Side-chain swaps in a minibinder against avidin/streptavidin

The target was avidin/streptavidin.

Target sequence: MTLIADQNGGLSGQYNSAVGNATDFYNLTGRFDTLPPSDAGISVGWVVTYNNEQRNAHSTATWSGQYFNNSSVETILTQWLLTTSSTQADVWESTLVGHDEFTRAEISG

Starting binder: GKRYYVKLYFPPSYIEGDDDDDDDDDRVRWQQTSQTAILNEKQLELLLRYLENNDDDDNDELIAAFRELFGGYGPNYEIRED

Here is the predicted structure of the unmutated complex.
């Protein structure tokens, strides 16, 4: 996953699922706090719709979390919702919840 | 009802390592180190069927969403009952 932060609190980039030849990158968009407290995480959030030129899983995921840089490793700790298209009668079971941990990796080092 | 915490472990850079080395030599990639889904018993059963056998149950939209979110993690998961 790539995240690009702009000067105005915008996030952009690409999300990729980890496996297989079945999926490509999906665009992400989001926001972050440009004026965080000095001793706390930076609040962030982004959304991915699993629809690209090759695939459509009819689902949308949102991450809500915090960025930390309080050691040699940058992390993002998140909670997420994944909503999949359903009939209106089935909306009550259409959304999964969970949490993800991300670290900033050096690819060439 | 009961809740199940299914934690999936992401192999470090395994999926994207060797195959495509174009522009991703940059140093600003974010790696998922873990994903945890909080499932009820029915959702857990569907996930386990997806992880073990995968093809017969692709008609379920929830299974399709698992494929996109988790990316088909093999046996690298653990389950905790709440």
């Amino acid at each position: 996953m790539t995240l690009i932060a702009d000067q105005n609190g915008g996030l952009s980039g690409q999300y990729n699922s980890a496996v297989g030849n079945a999926t490509d990158f999906y665009n992400l968009t989001g926001r972050f706090d440009t004026l965080p407290p000095s001793d706390a995480g930076i609040s962030v959030g982004w959304v991915v719709t699993y629809n690209n030129e090759q695939r459509n899983a009819h689902s949308t995921a949102t991450w809500s979390g915090q960025y930390f840089n309080n050691s040699s490793v940058e992390t993002i700790l998140t909670q997420w919702l994944l909503t999949t298209s359903s009939t209106q009668a089935d909306v009550w079971e259409s959304t999964l919840v969970g949490h993800d941990e991300f670290t900033r990796a050096e690819i060439s080092g | 009802g009961k809740r199940y915490y299914v934690k999936l472990y992401f192999p470090p850079s395994y999926i994207e390592g060797d195959d495509d080395d174009d522009d991703d030599d940059d140093r600003v990639r974010w790696q998922q180190t873990s994903q945890t889904a909080i499932l009820n018993e029915k959702q857990l059963e569907l996930l386990l069927r997806y992880l073990e056998n995968n093809d017969d149950d692709d008609n379920d939209e929830l299974i399709a969403a698992f494929r996109e979110l988790f990316g088909g993690y093999g046996p690298n998961y653990e389950i905790r009952e709440d």

All structures and effects on binding described here were computed predictions, not laboratory measurements.

1. The first step combined L48K, E61A, G72N and Y73S in the binder. E61 lay against target T84, G72 grazed target V19, and the others made no steady contact. The variant was predicted to preserve affinity, so the starting design remained the parent sequence, the best so far. A61 only brushed target T84, suggesting that the glutamate's packing contributed little.

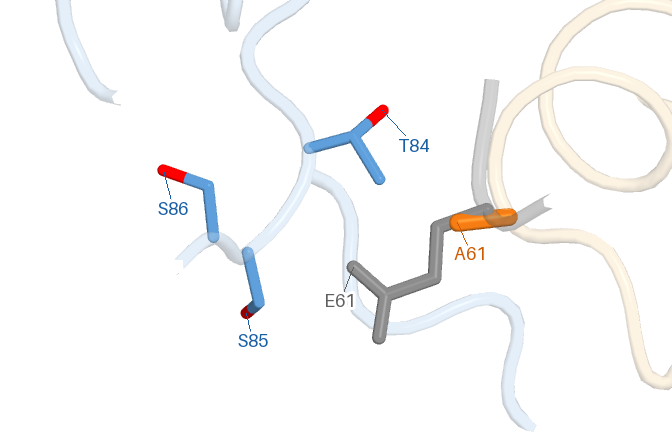
E61A near target T84, S85 and S86, with the old side chain gray, the new one orange and target residues blue. These views use one predicted model apiece and draw its polar contacts as dashes; only those that persist from model to model count as bonds in the text.

2. Next came R29Y, Q31H, E68K and L69I. Binder R29 and Q31 paired backbones with target A105 and T103, E68 salt-bridged target R55, and L69 rested on target W80 and L82. Introducing these swaps left predicted binding intact, and none was kept. The backbone pairing and hydrophobic packing survived, while K68 bridged to target D24 instead, perhaps offsetting repulsion from target R55.

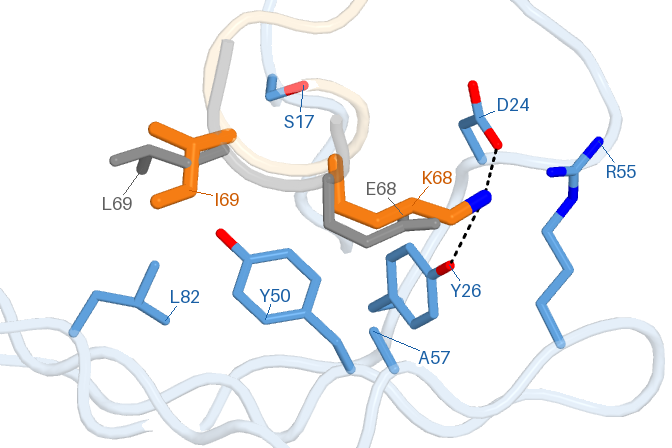
E68K and L69I with target D24, Y26, Y50, R55 and L82.

3. This step tried D26G, V28I, Q31S and Q32R. Binder D26 had no steady partner, V28 touched target R104, Q31 paired with target T103, and Q32 hydrogen-bonded to target Y15 and D100. Relative to the parent sequence, the modelled interaction was stronger, and all four were carried forward. R32 kept the bond to target Y15 and salt-bridged target D100, while binder I28 and I15 gained backbone bonds to target L3 and S108. The charge pair and longer pairing could both have helped.

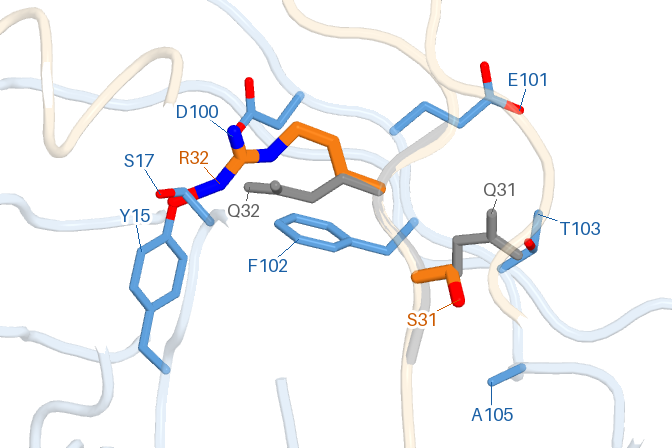
Q32R and Q31S with target Y15, D100, F102 and T103.

4. L62I and E68Q altered a binder helix, where L62 skimmed target L96 and E68 sat among target D24, Y26, Y50 and R55. With both introduced, the predicted complex was about as tight, and the parent sequence stood. Q68 lost the salt bridge but retained both tyrosine contacts, so charge here seemed dispensable.

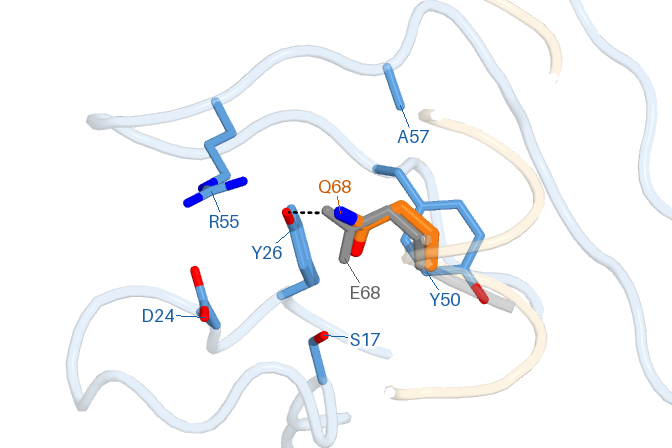
E68Q among target D24, Y26, Y50 and R55.

5. D19N, I38A, E61R and L69I followed. Binder D19 lacked steady contacts, I38 paired with and leaned on target V97, E61 lightly touched the area around target T84, and L69 met target W80 and L82. The swaps were expected to leave the binder about equally potent and were set aside. A38 kept only its backbone bond, while R61 bonded to the backbone of target S85 and I69 reached target W63. Gains and losses may have cancelled.

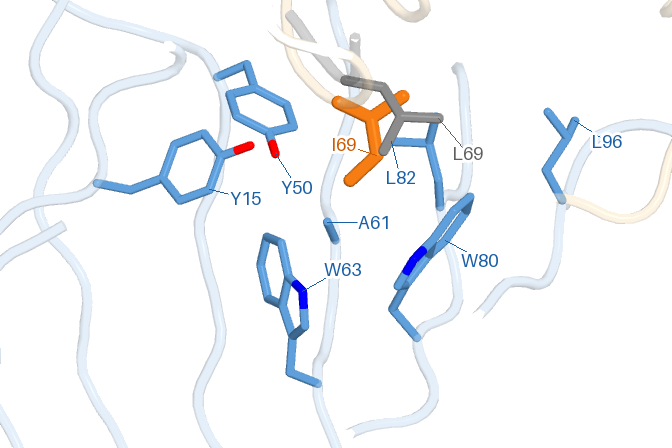
L69I with target Y15, W63, W80 and L82.

6. S13V, E16D, D21E and L62M changed lightly engaged positions: S13, E16 and L62 grazed target E106, S108 and L96, respectively, and D21 had no steady partner. The variant was computed to be affinity-preserving and was not adopted. M62 settled against target L96, apparently adding little in this combination.

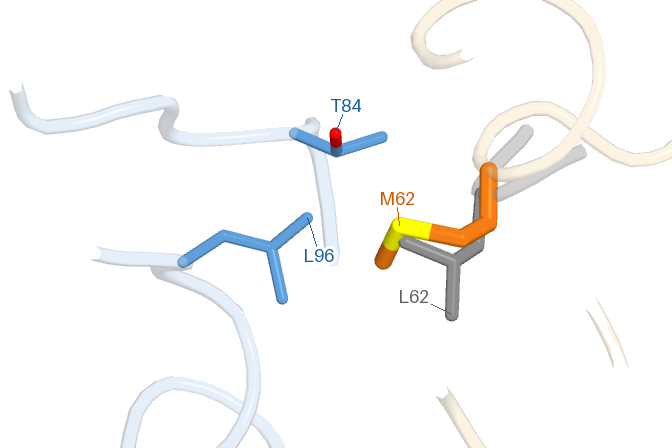
L62M beside target T84 and L96.

7. S13V returned with R29F. Binder S13 had brushed target E106, and R29 had paired with target A105. Introducing the two left predicted binding about level, and the parent sequence stayed. F29 added packing on target T2 and retained the backbone bond, which seemed indifferent to the side chain.

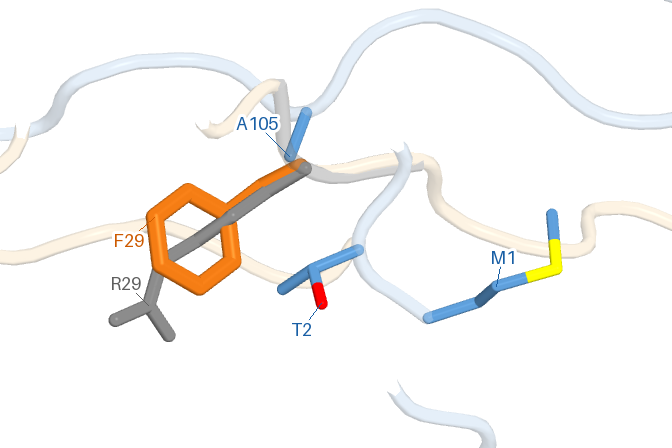
R29F with target M1, T2 and A105.

8. This step combined R29H, S34I, L62M and F66M. Binder R29 and S34 paired with target A105 and E101, while F66 and, faintly, L62 touched target L96. The predicted interaction was stronger than the parent sequence's, and the set was kept. H29 packed against target T2 and I34 against target E101, though both methionines made only glancing contact. Isoleucine's preference for strands may have steadied the pairing, but no swap was isolated.

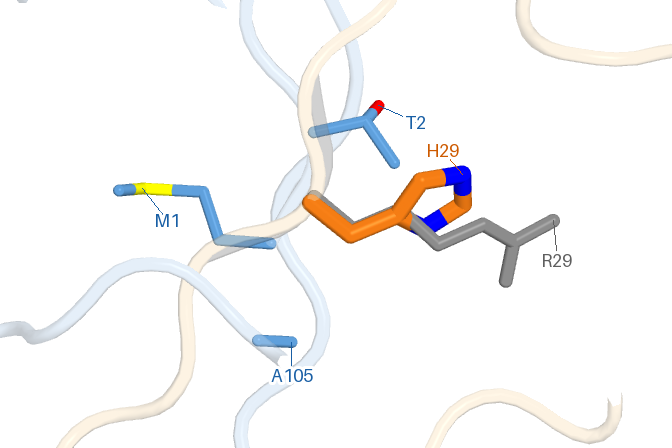
R29H with target M1, T2 and A105.

9. D23I, I34T, Q43V and R67G came next. Binder D23 grazed target I107, I34 and Q43 lay against target E101 and L96, and R67 sat near the like-charged target R55. With these swaps the modelled complex was weaker, and they were dropped. T34 traded packing for a hydrogen bond to target E101, and binder R27 lost its packing on target T2. Those losses, or a flexible glycine within a helix, may have outweighed I23's closer contact with target I107.

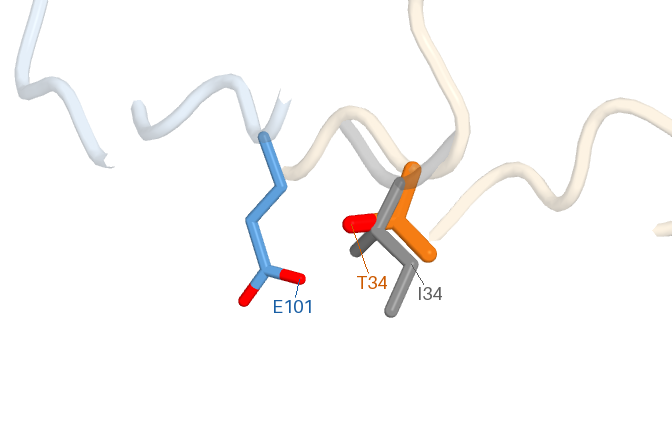
I34T beside target E101.

10. I15L, D20A, T33V and I63A were tried together. Binder I15 touched target A105, T33 bonded to target E101 and touched target T103, and the others had no steady partners. The swaps were predicted to make the binder more potent and entered the parent sequence. L15 packed against target A105 and I107 and paired backbones with target E106 and S108, while V33 exchanged a side-chain hydrogen bond for packing. A better grip on the target's tail plausibly contributed.

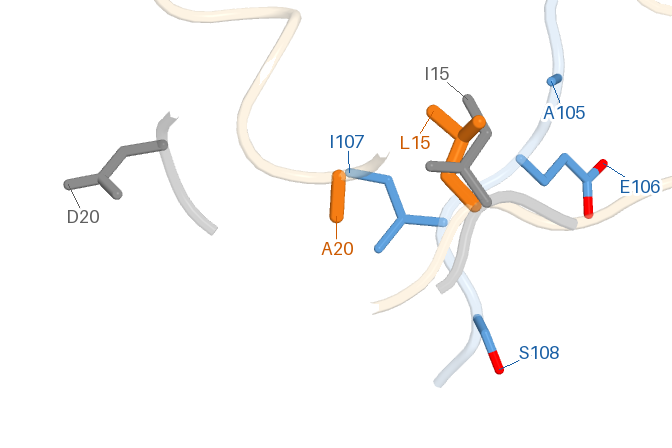
I15L and D20A along target A105, E106, I107 and S108.

11. W30L and T36P changed the binder's pairing strand. W30 nestled among target residues including M1, L3, Y67, I76 and F102, and T36 hydrogen-bonded to target H99. The variant was predicted to lower affinity sharply and was discarded. It could not be placed confidently on the target. Leucine would fill less of the tryptophan's pocket, and proline lacks the amide hydrogen used in strand pairing, so either could have been responsible.

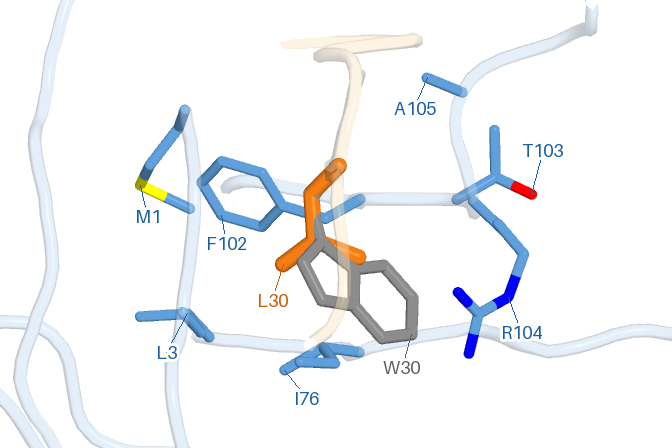
W30L with target M1, L3, I76 and F102.

12. Q43N and E61A shortened two helical side chains. Q43 had rested on target L96, and E61 had skimmed target A57, H58 and T84. Introducing them raised predicted binding, and both were retained. N43 and A61 barely reached the target, so the contacts did not explain the gain. E61A had also appeared in the neutral first step, leaving its own share uncertain.

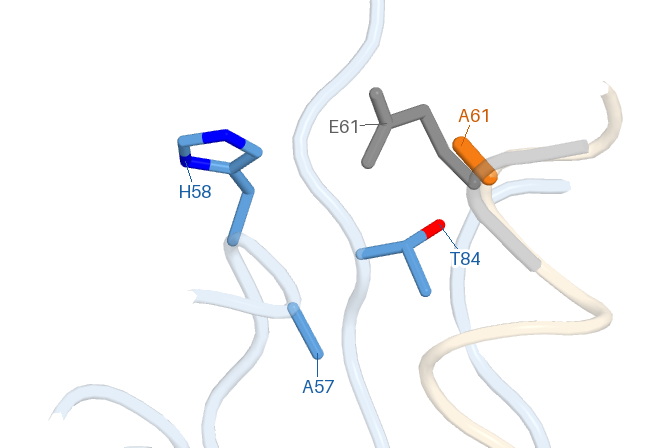
E61A near target A57, H58 and T84.

13. S31F, V33A, I34L and Q35Y altered the middle of the binder strand. S31 paired with target T103, V33 and I34 with target E101, and Q35 hydrogen-bonded to target D100. Relative to the parent sequence, the computed interaction was far weaker, and the set was rejected. No reliable binding arrangement emerged. Losing strand-favoring branched residues or adding bulky rings may have disturbed the pairing.

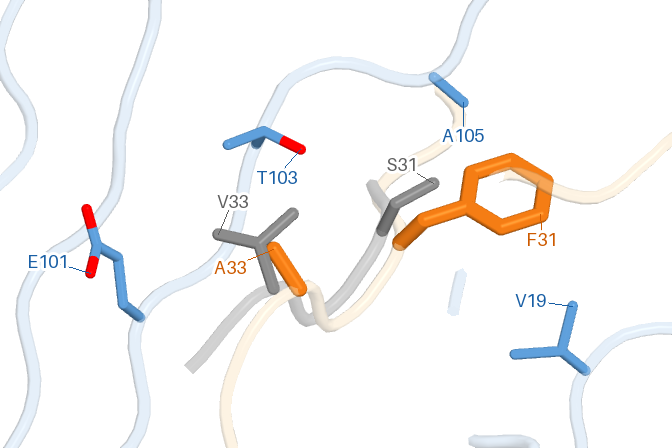
S31F and V33A with target V19, E101, T103 and A105.

14. This step made A37S, A65I, E68H and G71H. Binder A37 and A65 lay against target W80 and L82, E68 bonded to target Y26, and G71 grazed target S17. With these introduced, the predicted complex was much weaker, and none was kept. H68 now met target W63, W80 and L82, the patch binder L69 had used, while I65 made only light contact and binder M62 lost its packing on target T84 and S94. The helix may have shifted to accommodate the added bulk.

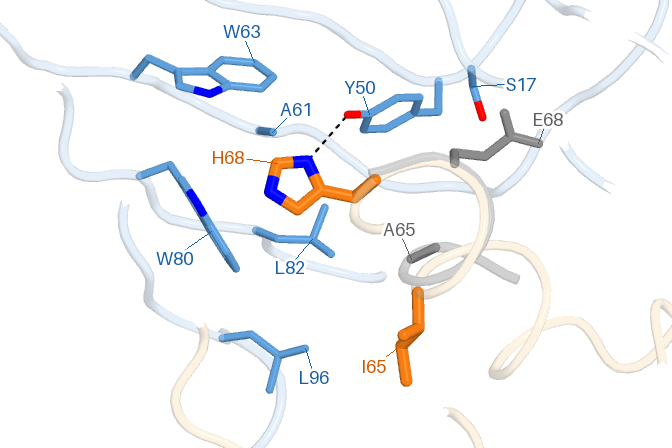
E68H and A65I with target Y50, W63, W80, L82 and L96.

15. Y14N and R27E changed binder loop residues that had packed against target E106 and S108, and target T2 and I4, respectively. The pair was expected to render the binder less potent, and the parent sequence stood. N14 had no steady contact, E27 kept only target T2, and binder L15 lost its backbone bonds. The tyrosine may have held its loop against the target's tail.

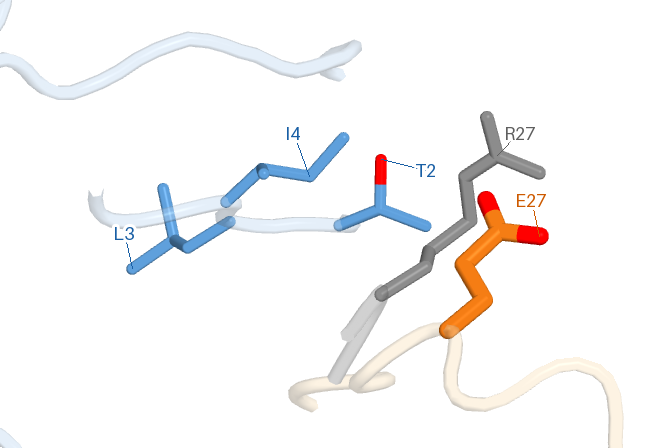
R27E beside target T2, L3 and I4.

16. L15E, I28V, I34F and Y73M followed. Binder L15 gripped the target's tail, I28 contacted target L3 and R104, I34 met target E101, and Y73 had no steady partner. The variant was modelled as strongly affinity-lowering and was dropped. V28 kept its contacts and F34 added target H99, but E15 lost its hold entirely. Placing a charge against hydrophobic target A105 and I107 was a likely cause, though it was not tested alone.

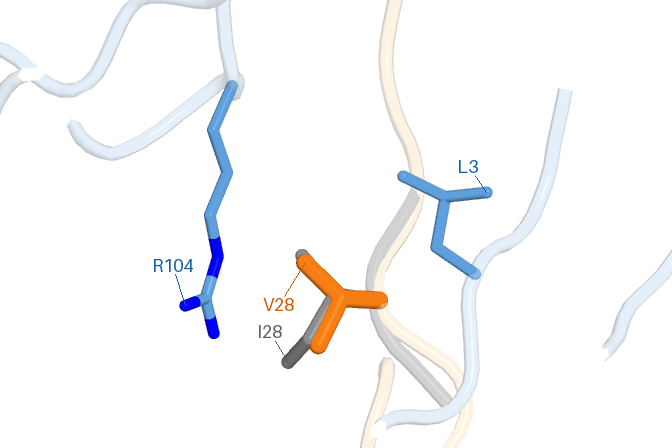
I28V with target L3 and R104.

17. N59P and L69Q were paired here. Binder N59 lacked steady contacts, whereas L69 sat against target Y50, W63, W80 and L82. Introducing them left predicted binding intact, and the parent sequence was unchanged. Q69 retained most of that packing and hydrogen-bonded to target Y50, which probably made a polar residue tolerable there.

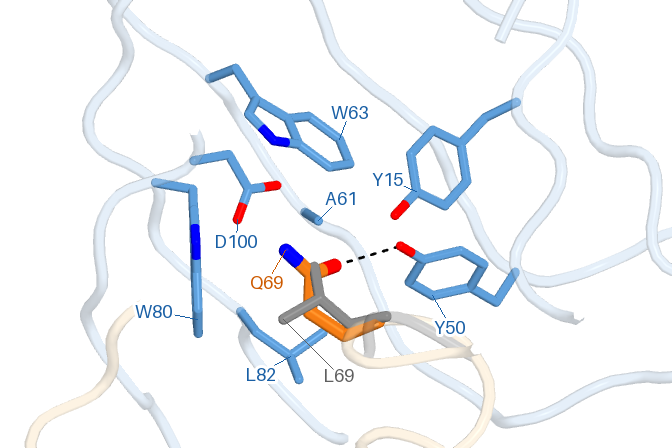
L69Q among target Y15, Y50, W63, W80 and L82.

The best design came from step 12, combined the swaps of steps 3, 8, 10 and 12, and was predicted to bind far better than the start, with a confidently modelled interface.

Final binder: GKRYYVKLYFPPSYLEGDDADDDDDGRIHWSRVIQTAILNEKNLELLLRYLENNDDDDNDAMAAAMRELFGGYGPNYEIRED

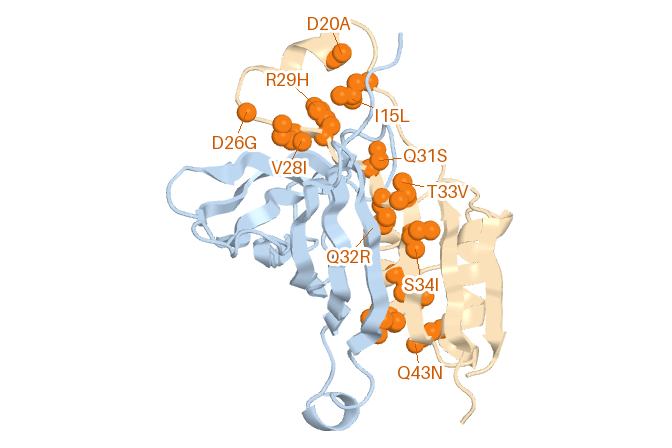
The final complex, with the target pale blue, the binder pale orange and side chains that differ from the start as orange spheres.

Overall, the predictions favored a binder strand, residues 28 to 38, paired with target V97 to A105. The best version had tryptophan at 30 in the pocket by target L3, I76 and F102, serine at 31, arginine at 32 facing target D100, and branched hydrophobic residues at 33 and 34. Binder Y14 and L15 supplied aromatic and aliphatic packing against the target's tail. Around target W80 and L82, the favored designs kept alanines at binder 37 and 65, while 69 accepted leucine, isoleucine or glutamine. Binder 68 tolerated glutamate, lysine or glutamine, each bonded to target Y26, and shorter side chains at 43 and 61 were favored together.

Because swaps always came in groups, the cautions remained inferences. The predictions disfavored sets that shrank binder W30, put proline or new bulky rings in the middle of the strand, crowded the helix face at 65 and 68, placed glycine within that helix, or replaced binder Y14 or L15 with a small polar or charged residue.